The target is coiled-coil-helix-coiled-coil-helix domain-containing protein 7 from Cimicoidea, or possibly one domain of it: MANDSKLTRKERNLRAQLNNEENNPCYKEHVFSLNCLAQNNYNGEVCQNHFANYRTCRTFWHAVIRKRRNEGIEPHLPPLEERQTIKDNFLKKGAL

The starting design is a 63-residue minibinder: MSEDELEDIEDMLEDMEFDVDLLLFRVSQSPKSETSNPIRTFLTRAKQAIREIIRRLREALSS

A model of the two together, with the target as the first chain:
């Protein structure tokens, strides 16, 4: 990652806008939805399960972020390495 | 504006961005025309604007 102090404002804004796994805990689900469209002649009906999976993923991670902010736990978006554990604990308990 | 309200707005914008991506993928399969080319351009610009607003909201929420 380049030193941010040497980037233009446009370059910094573009990097912060990147939809990647670090910034989007649902990045893979987003990509799966788009890949489904590309593989199925852009017929959205075939891909509804992927779209629903993305939206469910977003609902879960928004709840996690809100809970962490309310509890004063930083970073509010869990680091990449903690995300699988958080999912696994939720699946075991049925609750955050 | 409260942090809960900012998070709700971010969530709505992320839903909008996803829908714009679905529209862009659908338009990309249409034959290029005087109608489809401007729609693709406007959707691309809309996505860029949505991403910038999300970035700014995340900065406001990261404290």
């Amino acid at each position: 990652m380049a030193n941010d102090s040497k980037l233009t404002r446009k370059e910094r804004n573009l990097r912060a806008q990147l939809n990647n796994e670090e910034n989007n805990p649902c990045y893979k689900e987003h990509v799966f939805s788009l890949n489904c469209l590309a593989q199925n002649n852009y017929n959205g009906e075939v891909c509804q399960n992927h779209f629903a999976n993305y939206r469910t993923c977003r609902t879960f991670w928004h709840a996690v972020i809100r809970k962490r902010r309310n509890e004063g736990i930083e970073p509010h978006l869990p680091p990449l390495e903690e995300r699988q554990t958080i999912k696994d604990n939720f699946l075991k308990k049925g609750a955050l | 504006m409260s942090e809960d309200e900012l998070e709700d707005i971010e969530d709505m914008l992320e839903d909008m961005e996803f829908d714009v991506d679905l529209l862009l993928f659908r338009v990309s399969q249409s034959p290029k025309s005087e109608t489809s080319n401007p729609i693709r351009t406007f959707l691309t610009r809309a996505k860029q604007a949505i991403r910038e607003i999300i970035r700014r909201l995340r900065e406001a929420l990261s404290s």

The site is mostly helical. At one end, acidic residues on the binder's first helix face the target's R55, R58, R66 and R69. Further along, the binder's F18, L22 and F25 meet a largely hydrophobic surface that includes the target's L34, L37, Y42, F51 and Y54. The binder's second helix reaches the target's Q17.

All structures and binding outcomes here are predicted by computation, and none is measured. Each candidate mutates the best binder so far, called the parent sequence, and is compared with it.

## Candidate 1

E to K at position 7 and D to H at position 11 decrease predicted affinity. In the parent sequence, E7 forms salt bridges with the target's R66 and R69, and D11 with its R58. The mutant has no reliable pose. A less favorable charge balance may contribute, but the mutations cannot be separated.

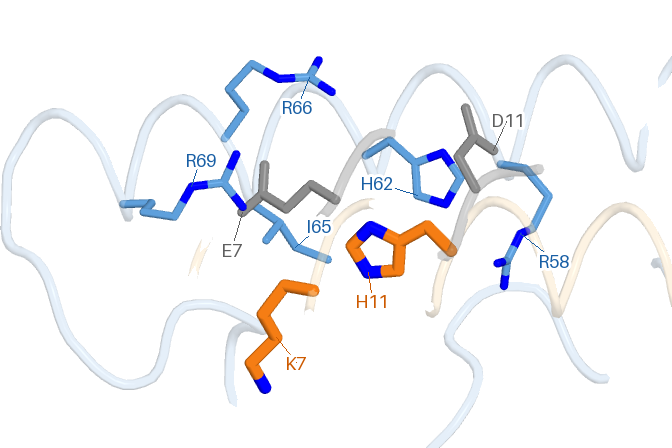
Binder positions 7 and 11, old side chains gray and new ones orange, with target R58, H62, R66 and R69 in blue. Only one of the repeated predictions is pictured each time, with dashes for its possible hydrogen bonds; a bond that most other predictions lack is treated as absent in the text.

## Candidate 2

With Q to R at position 29 and E to L at position 52, predicted affinity holds steady. The new arginine lies against the target's Y42 without the glutamine's hydrogen bond, and the pose shifts. Position 52, on the second helix, has no lasting contact either way.

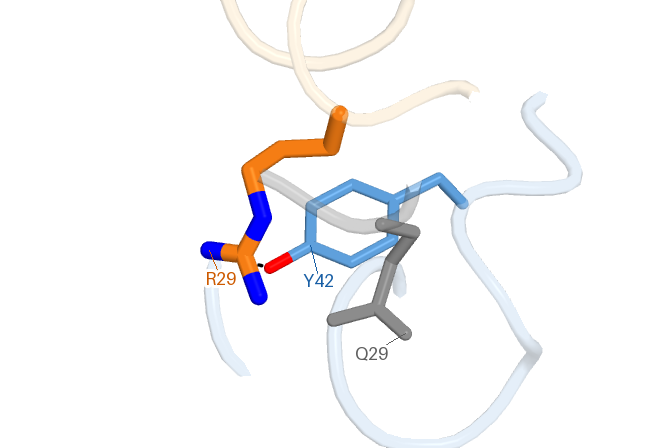
Q to R at position 29, beside target Y42.

## Candidate 3

R to I at position 58 and L to H at position 61 leave predicted affinity about the same. As the pose moves, the isoleucine grazes the target's N13 and A16, while position 61 loses its faint contact with target H76. Both second-helix positions seem peripheral.

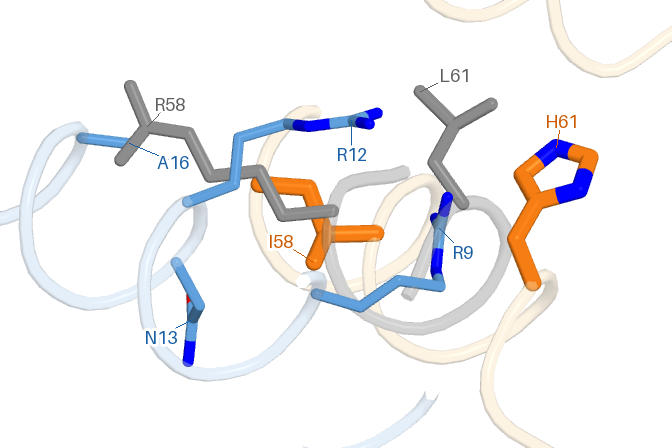
Mutations at positions 58 and 61 with target N13 and A16, the old binder overlaid on the new pose.

## Candidate 4

D to T at position 21 makes little difference to predicted affinity. The aspartate hydrogen-bonds to the target's H30, whereas threonine only brushes target L34 in a shifted pose. That bond appears dispensable.

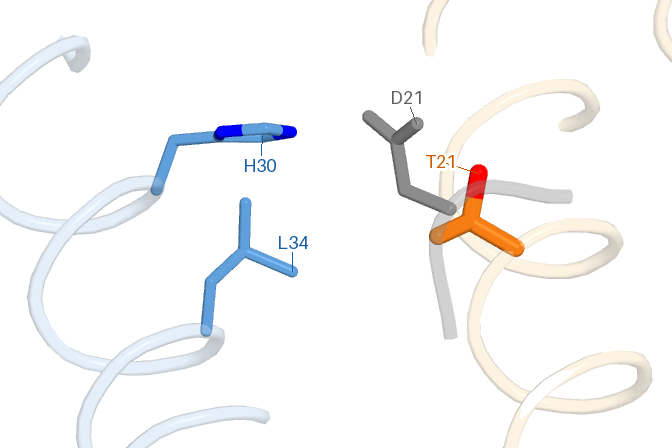
D to T at position 21, with target H30 and L34.

## Candidate 5

After D to E at position 4 and R to Q at position 26, predicted affinity is essentially unchanged. Position 4 trades a salt bridge with the target's R66 for packing against its R69. Position 26 goes from skimming target Y42 to resting on target L37.

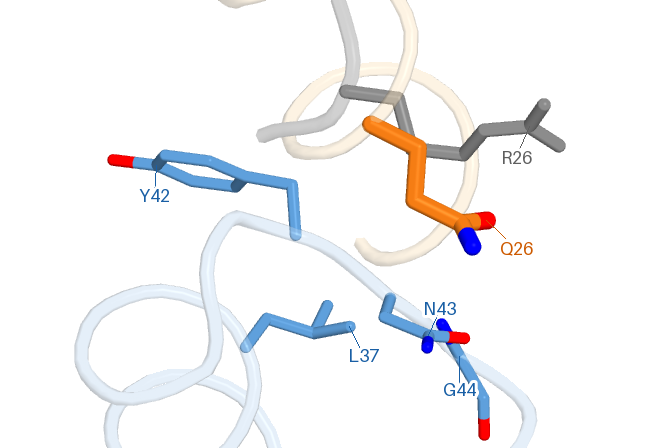
R to Q at position 26, with target L37 and Y42.

## Candidate 6

F to M at position 25 and R to H at position 51 bring a decrease in predicted affinity. The phenylalanine covers the target's L34, L37 and Y42, and the arginine hydrogen-bonds to the backbone of target Q17. The mutant cannot be placed confidently, and either substitution could be responsible.

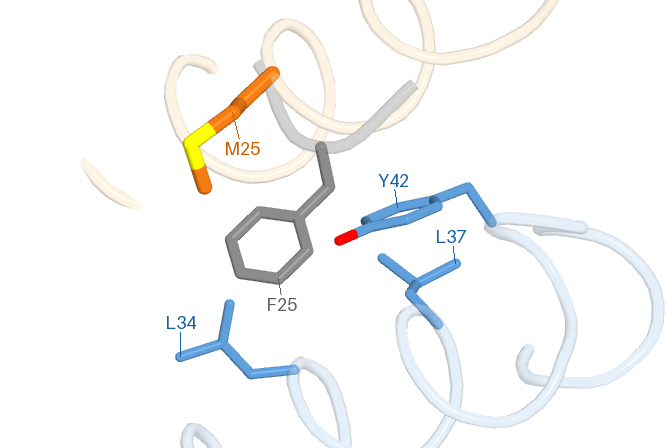
F to M at position 25, with target L34, L37 and Y42.

## Candidate 7

S to L at position 28 and S to N at position 63 leave predicted affinity level. Position 28 makes no steady contact before or after, and the terminal residue loses only a light touch on the target's E74 and H76. The pose shifts without apparent cost.

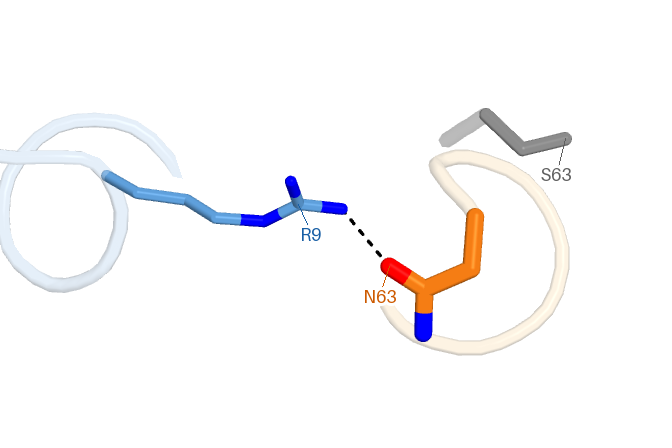
S to N at position 63 with target R9, the old binder overlaid on the new pose.

## Candidate 8

For E to Q at position 7 and D to S at position 11, predicted affinity barely moves. Both positions lose their salt bridges, but glutamine hydrogen-bonds to the target's R69 and H62 backbone, and serine still sits against H62. Neutral polar residues can apparently replace these acids.

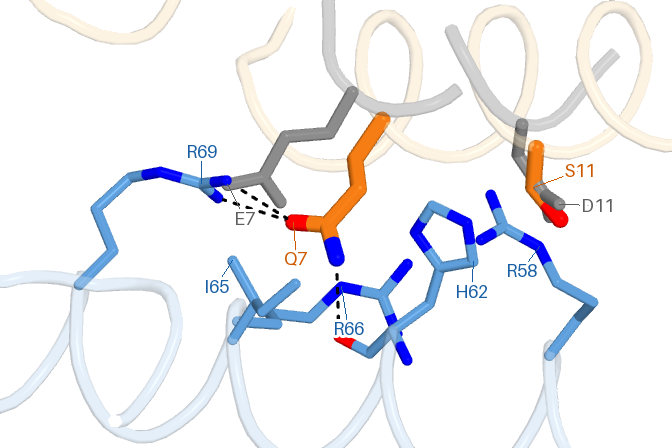
Mutations at positions 7 and 11, with target R58, H62, R66 and R69.

## Candidate 9

D to L at position 21 and R to Q at position 26 increase predicted affinity, giving a new parent sequence. Leucine gives up the hydrogen bond to the target's H30 and just reaches its L34; glutamine has no steady partner. The pose shifts, with binder D4 engaging target R69 and binder E7 bonding to target H76.

Leucine may suit the hydrophobic neighborhood, but the local contacts explain little, and neither mutation is tested alone.

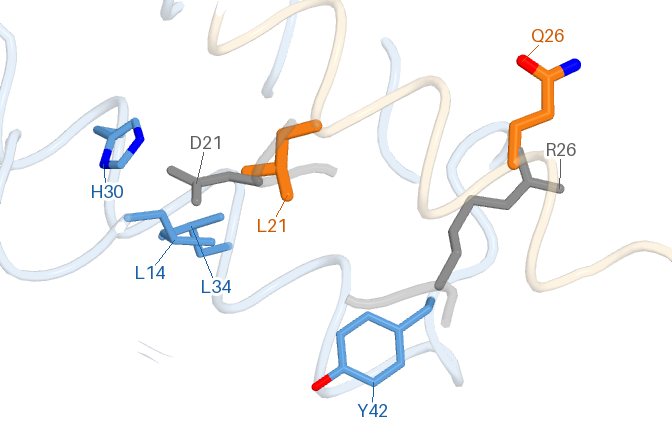
Mutations at positions 21 and 26, with target H30, L34 and Y42.

## Candidate 10

L to E at position 22 sharply decreases predicted affinity. Leucine packs against the target's F51, and with glutamate no dependable pose emerges. Putting a charge against this aromatic surface probably costs hydration that the interface cannot repay.

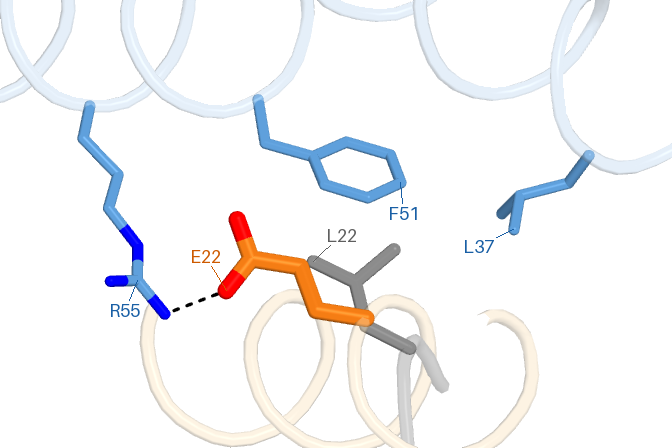
L to E at position 22, with target L37, F51 and R55.

## Candidate 11

With E to K at position 14, predicted affinity decreases steeply. The glutamate forms a salt bridge with the target's R58, and the lysine variant yields no confident structure of the complex. The likely cause is repulsion between lysine and that arginine.

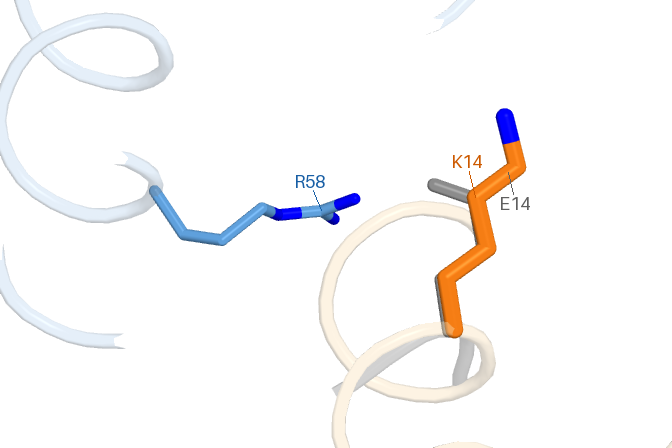
E to K at position 14, beside target R58.

## Candidate 12

D to W at position 11 increases predicted affinity and joins the parent sequence. Aspartate contacts the target's R58 and H62. Tryptophan packs against both, extends to the target's P25, W61 and I65, and hydrogen-bonds to the backbone of R58.

Because the mutation comes alone, the gain belongs to it. The large ring probably buries nonpolar surface that aspartate cannot reach.

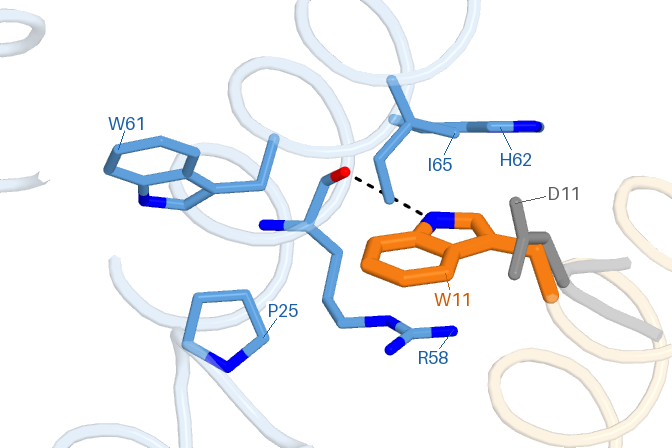
D to W at position 11, with target P25, R58, W61, H62 and I65.

## Candidate 13

L to D at position 22 and Q to E at position 29 decrease predicted affinity. In a shifted pose, aspartate still touches the target's F51 and gains a salt bridge with its R55. Glutamate rests on target Y42 but loses glutamine's hydrogen bonds to the target backbone. Either could contribute, though candidate 10 also suggests that position 22 tolerates acids poorly.

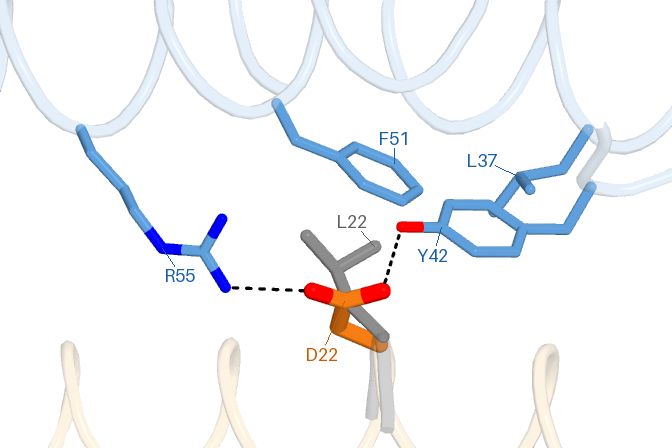
L to D at position 22, with target L37, F51 and R55.

## Candidate 14

D to E at position 8 and F to Q at position 18 leave predicted affinity much as it is. Glutamate preserves the hydrogen bond to the target's H62 and the salt bridge with its R69. The pose moves, and glutamine gives up the ring's packing on target S33 and F51, keeps Y54 and hydrogen-bonds to H30. That polar contact may offset the lost packing.

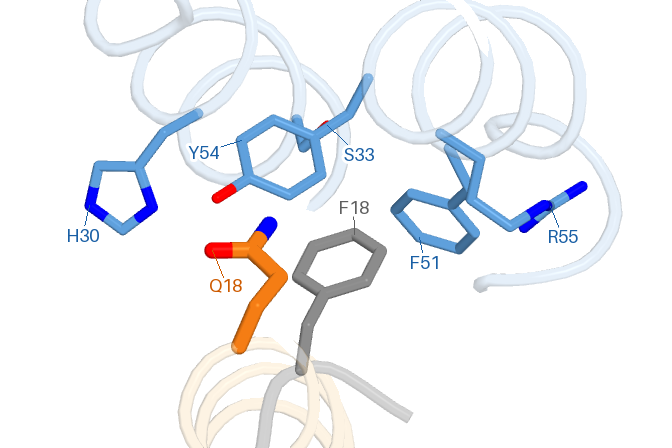
F to Q at position 18, with target H30, S33, F51 and Y54.

## Candidate 15

With F to L at position 25 and K to L at position 47, predicted affinity increases, and both enter the parent sequence. L25 keeps the ring's contacts with the target's L37 and Y42, while position 47 remains without a steady partner. Binder Q26 now packs on target L37 and hydrogen-bonds to the backbone of target G44. The smaller leucine may let the helix settle closer, but the credit cannot be divided.

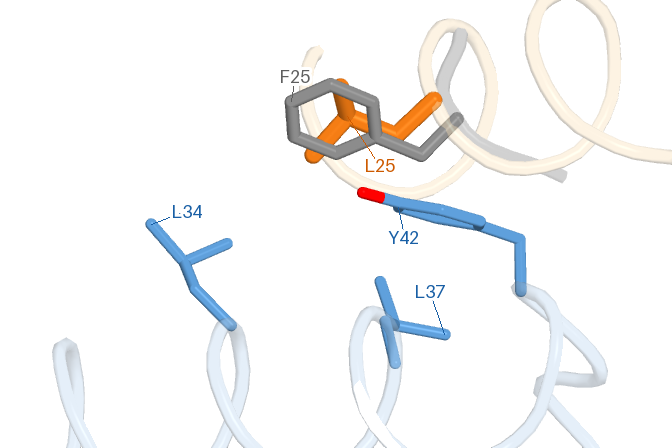
F to L at position 25 with target L34, L37 and Y42, the old binder overlaid on the new pose.

## Candidate 16

E to Q at position 14 and Q to M at position 26 have no clear effect on predicted affinity. Glutamine replaces the salt bridge to the target's R58 with a hydrogen bond. Methionine keeps target L37 but loses the bond to G44. Alongside candidate 11, this suggests that position 14 tolerates losing its charge far better than reversing it.

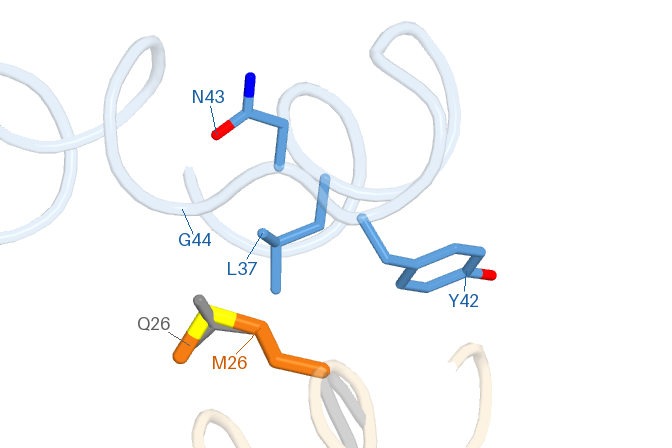
Q to M at position 26, with target L37 and G44.

## Candidate 17

E to K at position 7 and D to S at position 19 keep predicted affinity roughly constant. Salt bridges to the target's R69 and R55, respectively, disappear, and lysine only skims target R69 and H76. Lysine also appears in candidate 1, so its effect may depend on the accompanying mutation or on the since-altered interface.

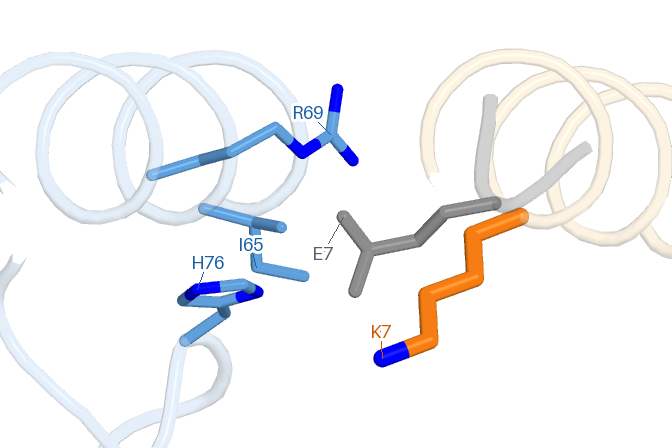
E to K at position 7, with target I65, R69 and H76.

## Candidate 18

After D to E at position 8 and L to I at position 21, predicted affinity stays put. The longer acid retains the target's H62 and R69, and isoleucine, like leucine, only grazes target H30 and L34. Both swaps conserve the side chain's chemistry.

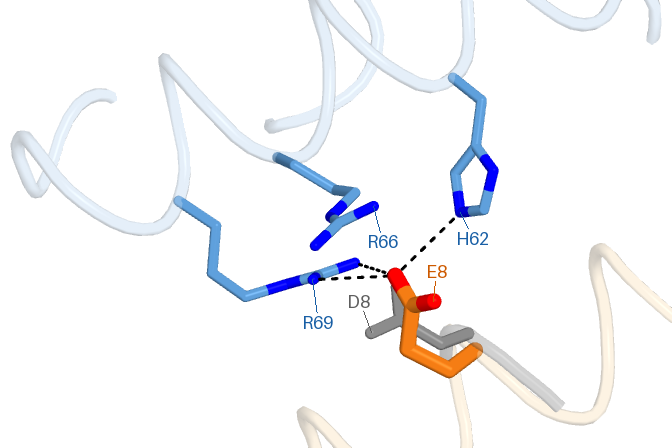
D to E at position 8, with target H62, R66 and R69.

## Candidate 19

D to W at position 19 leaves predicted affinity about even. A salt bridge with the target's R55 gives way to packing against R55 and F51, and the two kinds of contact seem to balance.

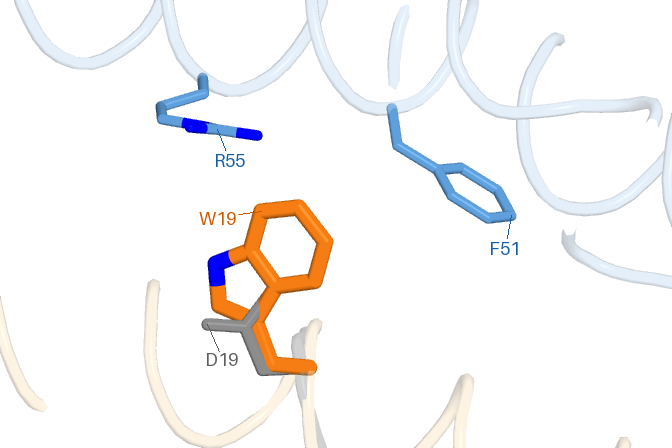
D to W at position 19, with target F51 and R55.

## The final design

Candidate 15 is the overall best, with a confidently modelled interface and far higher predicted affinity than the start. It carries W11, L21, L25, Q26 and L47: MSEDELEDIEWMLEDMEFDVLLLLLQVSQSPKSETSNPIRTFLTRALQAIREIIRRLREALSS

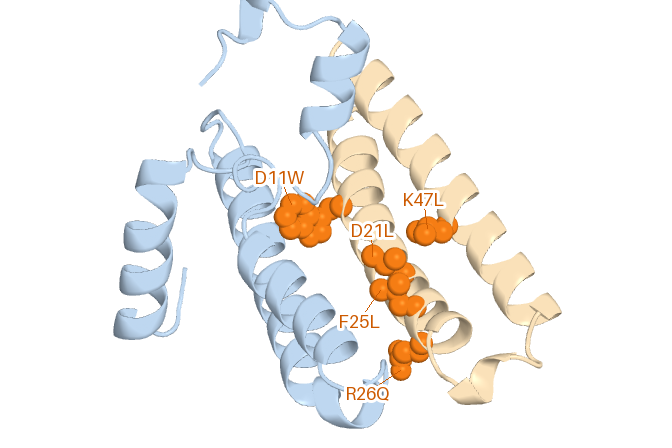
The final complex, target pale blue and binder pale orange, with side chains that differ from the start as orange spheres.

The predictions favor a binder whose first helix carries the interface. Position 11 does best with tryptophan, spanning the target's P25, R58, W61, H62 and I65. Position 22 favors leucine against target F51, and position 25 suits leucine against target L37 and Y42. Position 26 accepts glutamine or methionine beside target L37. Binder F18 covers target H30, S33 and Y54, although glutamine is tolerated there.

Acids at binder positions 4, 7, 8, 14, 15 and 19 complement the target's R55, R58 and R69, but several of these salt bridges are expendable, and neutral polar residues can serve at 7, 14 and 19. The clearest things to avoid, by these predictions, are an acid at position 22 and a positive charge at position 14.